# Side-chain substitutions in a minibinder against the TonB C-terminal domain

A proline lay at the heart of the site, set in a strand of the target with three aromatic side chains of the starting binder gathered around it. The target was the C-terminal domain of TonB from Winogradskyella jejuensis, and the binder was a 74-residue miniprotein. Every structure and outcome described here was predicted computationally, and none was measured.

Target sequence: MIILFSASSFAQETNCENSFVIVEDVPIYPGCHMKKNKTERKNCMSTKISKLISRKFNVKLADNLGLPNGLVKIVLHFKINKKGEIIDADADAPHRKLREEAIRVIKLIPKMKRPGMHRGQAVTVPFAIPVNFYIDS

Starting binder: QKKLPYFGLFTMEEFKLYKEVLKKLEKSLEEGKKFFEELYKEYKENPGKFPGFDDSFFEKLKNFVEFYIKAKNQ

That proline, target Pro130, was contacted by binder Phe10, Phe15 and Tyr18, and the site extended onto a neighbouring target helix. Each round applied substitutions to the template, the best design up to that point, and was judged against it.

## Round 1: Ser56 to Leu

Ser56, in the binder's third helix, hydrogen-bonded to target Asn43. With leucine there, predicted binding improved, and the variant became the template. Leu56 packed against target Lys42 and Asn43, suggesting that covering this patch of helix outweighed the lost hydrogen bond in this pose.

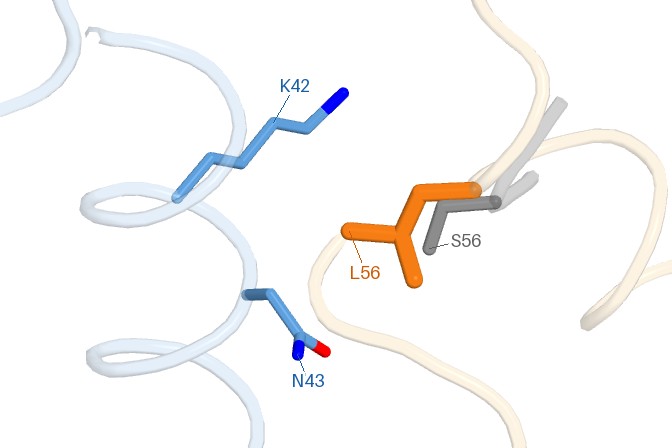
Ser56 (gray) to Leu (orange), with target Lys42 and Asn43 in blue. Only one of the repeated predictions is pictured each time, with dashes for its possible hydrogen bonds; only those that persist from model to model count as bonds in the text.

## Round 2: Leu9 to Glu

Leu9, in a binder loop, rested on target Met45, Ser46, Ile49, Phe127 and Ile129. Relative to the template, glutamate made a far poorer predicted binder. It hydrogen-bonded to Ser46 but lost Met45 and Ile49. Stripping water from a carboxylate in such nonpolar surroundings probably cost more than the bond returned.

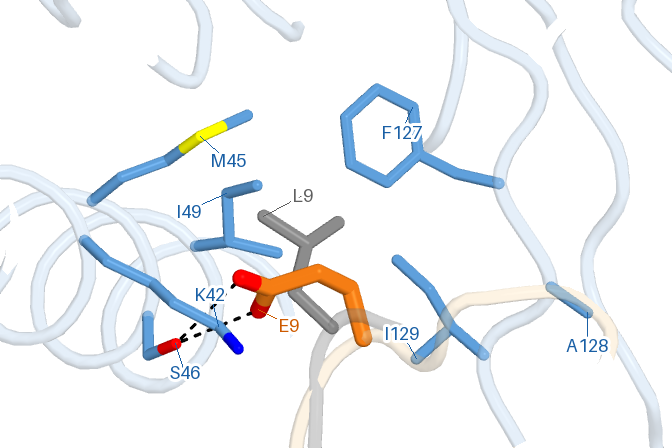
Leu9 to Glu, with target Met45, Ser46, Ile49, Phe127 and Ile129.

## Round 3: Lys2 to Glu, Leu9 to Ile and Phe10 to Tyr

In the template, Lys2 had no steady contact, Leu9 occupied its nonpolar pocket, and Phe10 lay on target Pro130 with a backbone hydrogen bond to Ala128. The triple variant was predicted to grip about as tightly and was not retained. Although the pose shifted, Ile9 kept the pocket contacts except Ile49, Tyr10 reproduced those of phenylalanine, and Glu2 stayed free. Preserving side-chain character apparently sufficed.

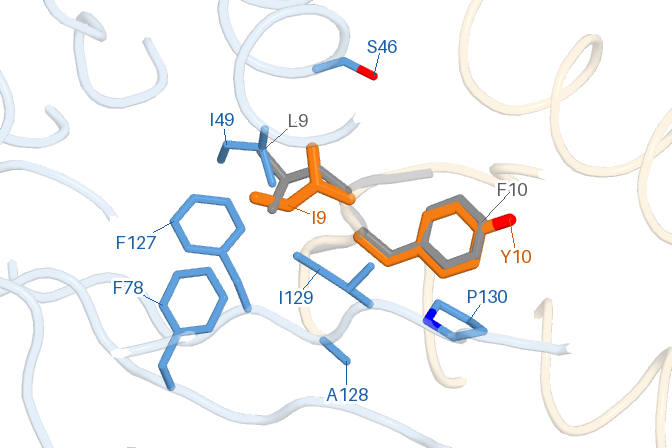
Leu9 to Ile and Phe10 to Tyr, with target Ser46, Ile49 and Phe127 through Pro130.

## Round 4: Leu4 to Val, Leu9 to Lys and Ala71 to His

Binder Leu4 covered target Ile53, Phe57, Val59, Val131 and Phe133, Leu9 sat in its pocket, and Ala71 grazed target Tyr134. Predicted binding deteriorated sharply, and the complex could not be placed with confidence. A charge at position 9 was a plausible cause, given round 2, but the three substitutions could not be separated.

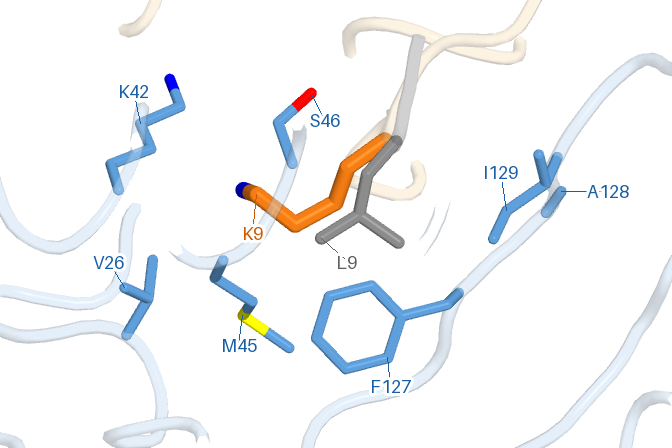
Leu9 to Lys, with target Met45, Ser46, Phe127 and Ile129.

## Round 5: Leu39 to Tyr

Leu39, in the binder's second helix, made no consistent contact with the target. Tyrosine gave an equivalent predicted binder, leaving the template unchanged. The ring found no stable partner either, as expected outside the interface.

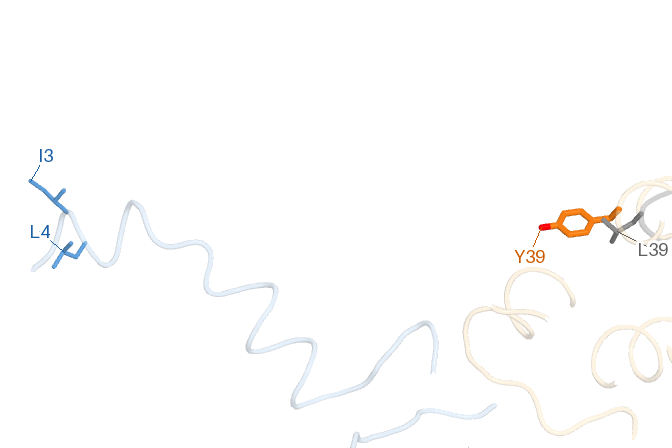
Leu39 to Tyr, with target Ile3 and Leu4.

## Round 6: Leu56 to Phe

Leu56 leaned on target Lys42 and Asn43. The phenylalanine form was predicted to grip far less tightly and was discarded. No reliable pose emerged, so crowding of the target helix by the rigid ring remained a conjecture.

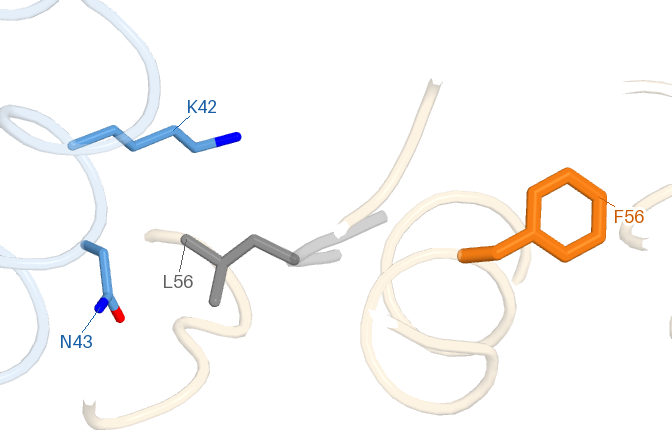
Leu56 to Phe, laid onto the earlier design's pose, with target Lys42 and Asn43.

## Round 7: Phe7 to Ile

Phe7, in the binder's strand, only brushed target Pro130 and Asn132. With isoleucine, predicted binding improved, and this variant became the template. Ile7 packed against target Ser50, Ile53, Ser54 and Val131. The pose shifted, and binder Tyr6 and Gly8 formed backbone hydrogen bonds to Asn132 and Pro130, respectively, while binder Leu4 left Phe57, Val59 and Phe133. The compact, strand-favouring side chain probably fitted between the target's helix and strand, letting the backbones pair.

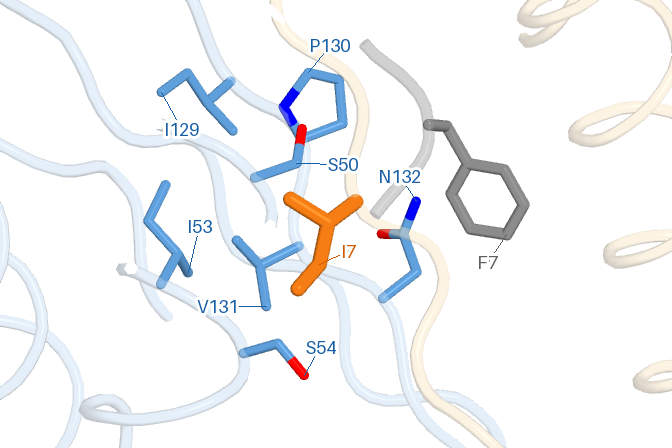
Phe7 to Ile, with target Ser50, Ile53, Ser54 and Ile129 through Asn132.

## Round 8: Tyr6 to Phe

Tyr6 bonded to target Asn132 through the backbone. Phenylalanine yielded an equivalent predicted binder, and the template stood. The bond persisted, so the hydroxyl appeared dispensable.

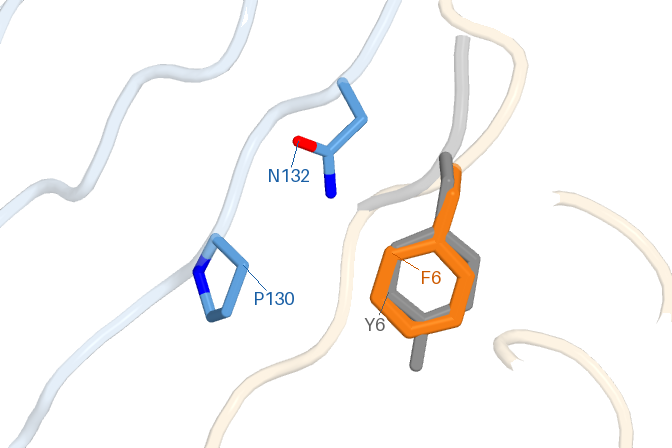
Tyr6 to Phe, with target Pro130 and Asn132.

## Round 9: Leu56 to Ala

Leu56 now rested only on target Asn43. The alanine form was predicted to hold about as tightly and was not adopted. Ala56 scarcely reached Asn43, and binder Leu9 lost target Met45. In the shifted pose, leucine's bulk at position 56 seemed to contribute little.

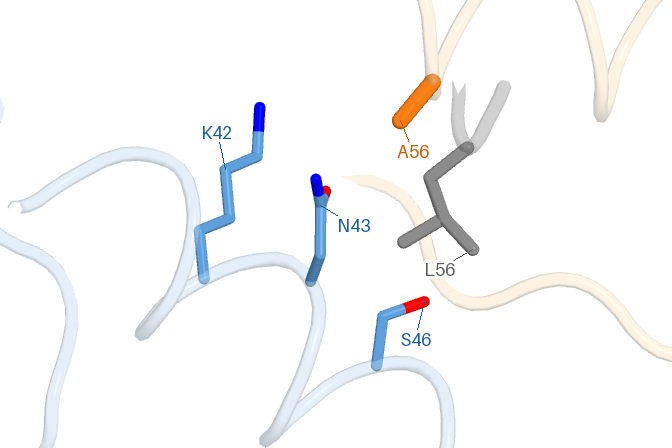
Leu56 to Ala, with target Lys42, Asn43 and Ser46.

## Round 10: Lys3 to Leu, Pro5 to Phe and Gln74 to His

Lys3 and Gln74, near opposite ends of the binder, both lay against target Tyr134, while Pro5 skimmed Asn132 and Phe133. Predicted binding held steady, so the template remained. Leu3 moved to Phe133, His74 kept Tyr134, and Phe5 spread over target Ser54, Val59, Val131 and Phe133. Binder Leu4 gained a backbone bond to Tyr134, but Tyr18 lost its hydrogen bond to Asn132 and Ile7 left Ser54. Gains and losses may have cancelled.

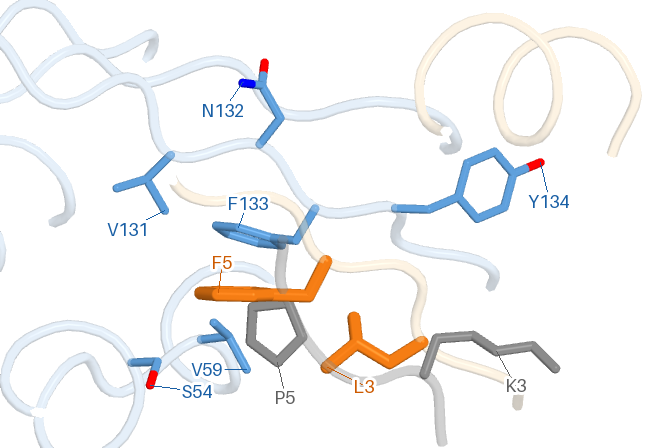
Pro5 to Phe and Lys3 to Leu, with target Ser54, Val59 and Val131 through Tyr134.

## Round 11: Phe67 to Ser

Phe67, in the binder's third helix, packed against target Leu71 and Asn132. Serine made a far poorer predicted binder. It held no lasting contact, the pose moved, and both the Ile7 contact with target Val131 and the Gly8 bond to Pro130 disappeared. The ring had probably braced the paired strands as well as covering Leu71.

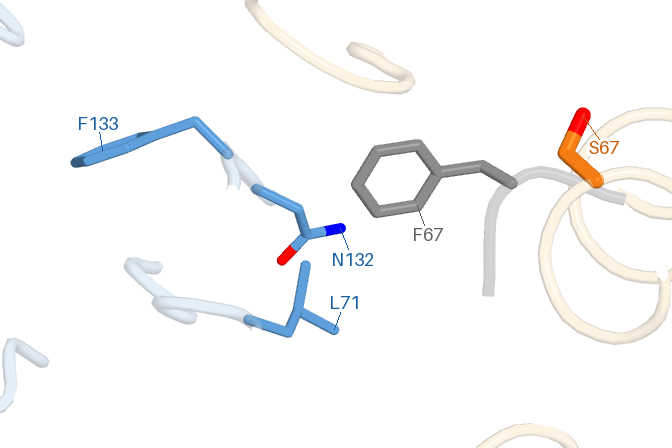
Phe67 to Ser, with target Leu71, Asn132 and Phe133.

## Round 12: Leu9 to Asn

Leu9 touched target Met45, Ser46, Phe127 and Ile129. The asparagine form was predicted to grip much more weakly. Asn9 hydrogen-bonded to Ser50 and the Ser46 backbone and reached Ile49, but abandoned Met45, Phe127 and Ile129. Since asparagine is neutral and near leucine in size, polarity itself seemed to be the liability.

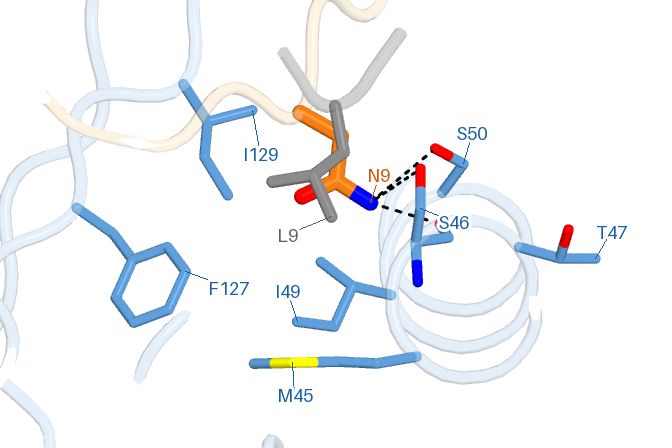
Leu9 to Asn, with target Met45, Ser46, Ile49, Ser50, Phe127 and Ile129.

## Round 13: Phe10 to Pro

Binder Phe10 covered target Pro130 and paired its backbone with Ala128. With proline, predicted binding deteriorated severely. Pro10 still touched Pro130, but the Ala128 bond vanished, the pose shifted, and binder Tyr6 lost its bond to Asn132. Proline has no amide hydrogen and restricts the backbone, which probably disrupted a pairing that tyrosine had preserved.

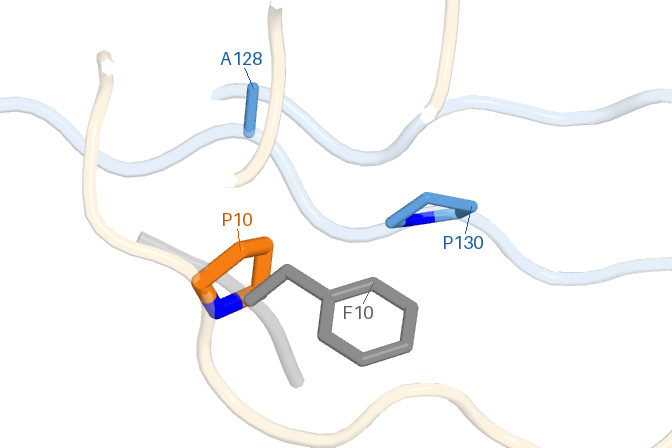
Phe10 to Pro, with target Ala128 and Pro130.

## Round 14: Phe15 to Tyr

Phe15, in the binder's first helix, lay across target Val75, His77, Ala128 and Pro130. Tyrosine produced an equivalent predicted binder and was not carried forward. It kept the same partners, suggesting that the ring did the packing and the hydroxyl was merely accommodated.

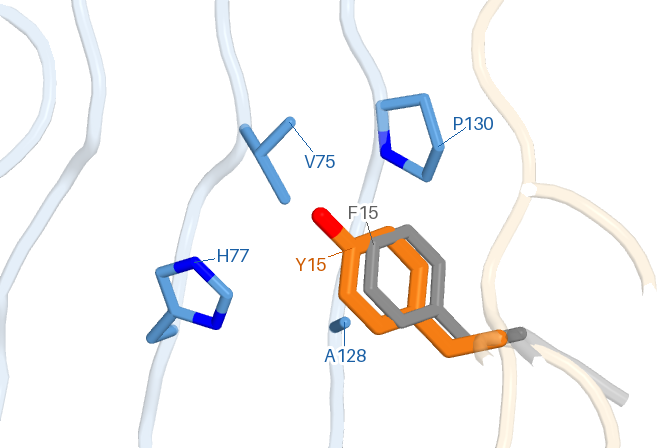
Phe15 to Tyr, with target Val75, His77, Ala128 and Pro130.

## Round 15: Gly52 to Arg

Gly52, in a binder loop, had no regular partner on the target. The arginine form was predicted to grip about as tightly, and the template was kept. Arg52 reached target Ile22, but a flexible side chain on a peripheral loop presumably offered little.

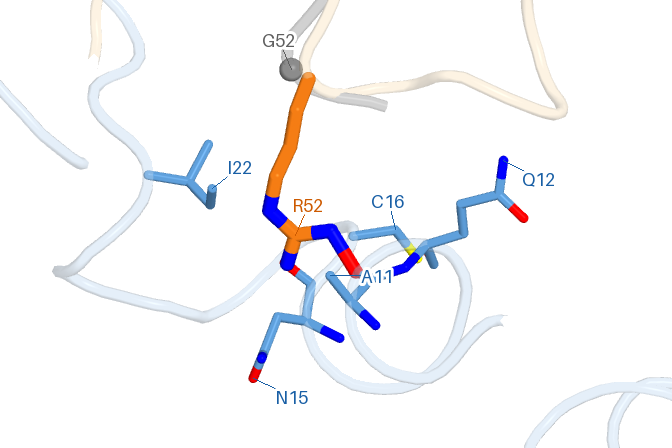
Gly52 to Arg, with the old binder laid onto the new pose, near target Ala11, Gln12 and Ile22.

## Round 16: Gln74 to Leu

Gln74, the binder's last residue, rested on target Tyr134. With leucine, predicted binding held steady and the template was unchanged. Leu74 kept that contact, which seemed indifferent to polarity. New contacts from binder Lys16 and Phe50 to the target's N-terminal segment brought no evident benefit.

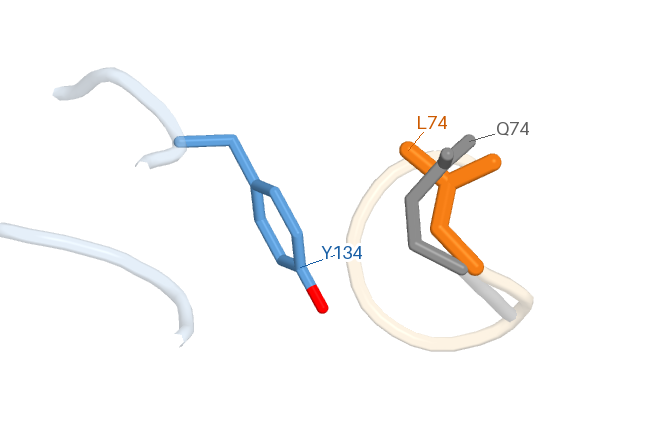
Gln74 to Leu, with the old binder laid onto the new pose, beside target Tyr134.

## Round 17: Leu56 to Ser

Leu56 packed on target Asn43, and this substitution restored the starting residue. The result was an equivalent predicted binder, so leucine stayed. Ser56 recovered its hydrogen bond to Asn43, while binder Lys3 lost target Tyr134. Together with round 9, this suggested that leucine's early advantage had faded once Ile7 altered the pose.

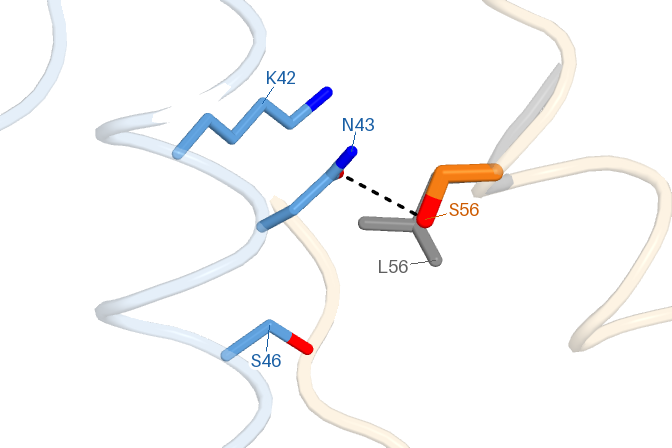
Leu56 to Ser, with target Lys42, Asn43 and Ser46.

## Round 18: Lys3 to Leu, Tyr6 to Phe and Phe53 to His

Lys3 lay on target Tyr134, Tyr6 paired with the Asn132 backbone, and loop residue Phe53 had no steady target contact. This form was predicted to grip more tightly and became the template. Leu3 only grazed Tyr134, Phe6 kept the backbone bond, and His53 remained free of the target. Elsewhere, binder Thr11, Pro51 and Leu56 gained contacts with target Phe127, Ile22 and Lys42, respectively. Contacts at the substituted positions did not explain the gain, and no single substitution could be credited.

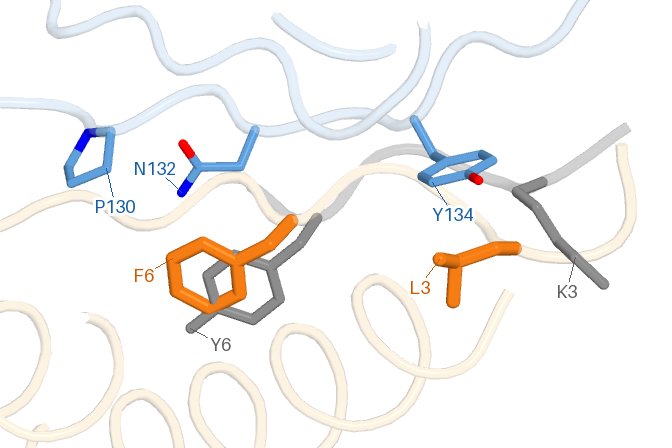
Tyr6 to Phe and Lys3 to Leu, with target Pro130, Asn132 and Tyr134.

## The resulting design

The best design was that of round 18, carrying Lys3 to Leu, Tyr6 to Phe, Phe7 to Ile, Phe53 to His and Ser56 to Leu. It was predicted to bind far better than the starting binder, with a confidently modelled interface.

Final binder: QKLLPFIGLFTMEEFKLYKEVLKKLEKSLEEGKKFFEELYKEYKENPGKFPGHDDLFFEKLKNFVEFYIKAKNQ

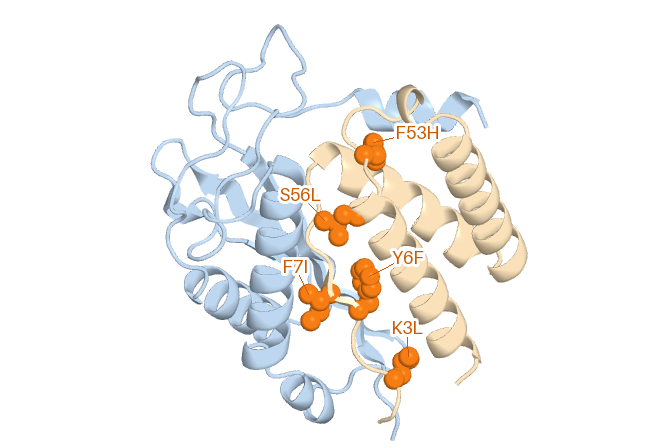
The final complex, with the target pale blue, the binder pale orange and side chains that differ from the start as orange spheres.

## What the target asked of a binder

The predictions favoured a binder whose backbone at positions 6, 8 and 10 paired with target Asn132, Pro130 and Ala128, with aliphatic side chains anchoring that segment against the target helix. At position 7, isoleucine was preferred to phenylalanine and packed on target Ile53 and Val131. Position 9 called for leucine, or possibly isoleucine, among target Met45, Ile49, Phe127 and Ile129.

Aromatic rings suited the surrounding positions: phenylalanine or tyrosine at 10 and 15 over target Pro130, and phenylalanine at 67 against target Leu71. The salt bridges from binder Glu14 and Asp54 to target Lys42, and from Glu26 to target Lys73, were present in the starting and final designs but went untested. Positions 39, 52 and 74 tolerated the substitutions tried, and position 56 accepted leucine, alanine or serine once Ile7 was in place.

The predictions argued against polar or charged residues at position 9, even when they formed hydrogen bonds, and against proline at 10, phenylalanine at 56 and serine at 67.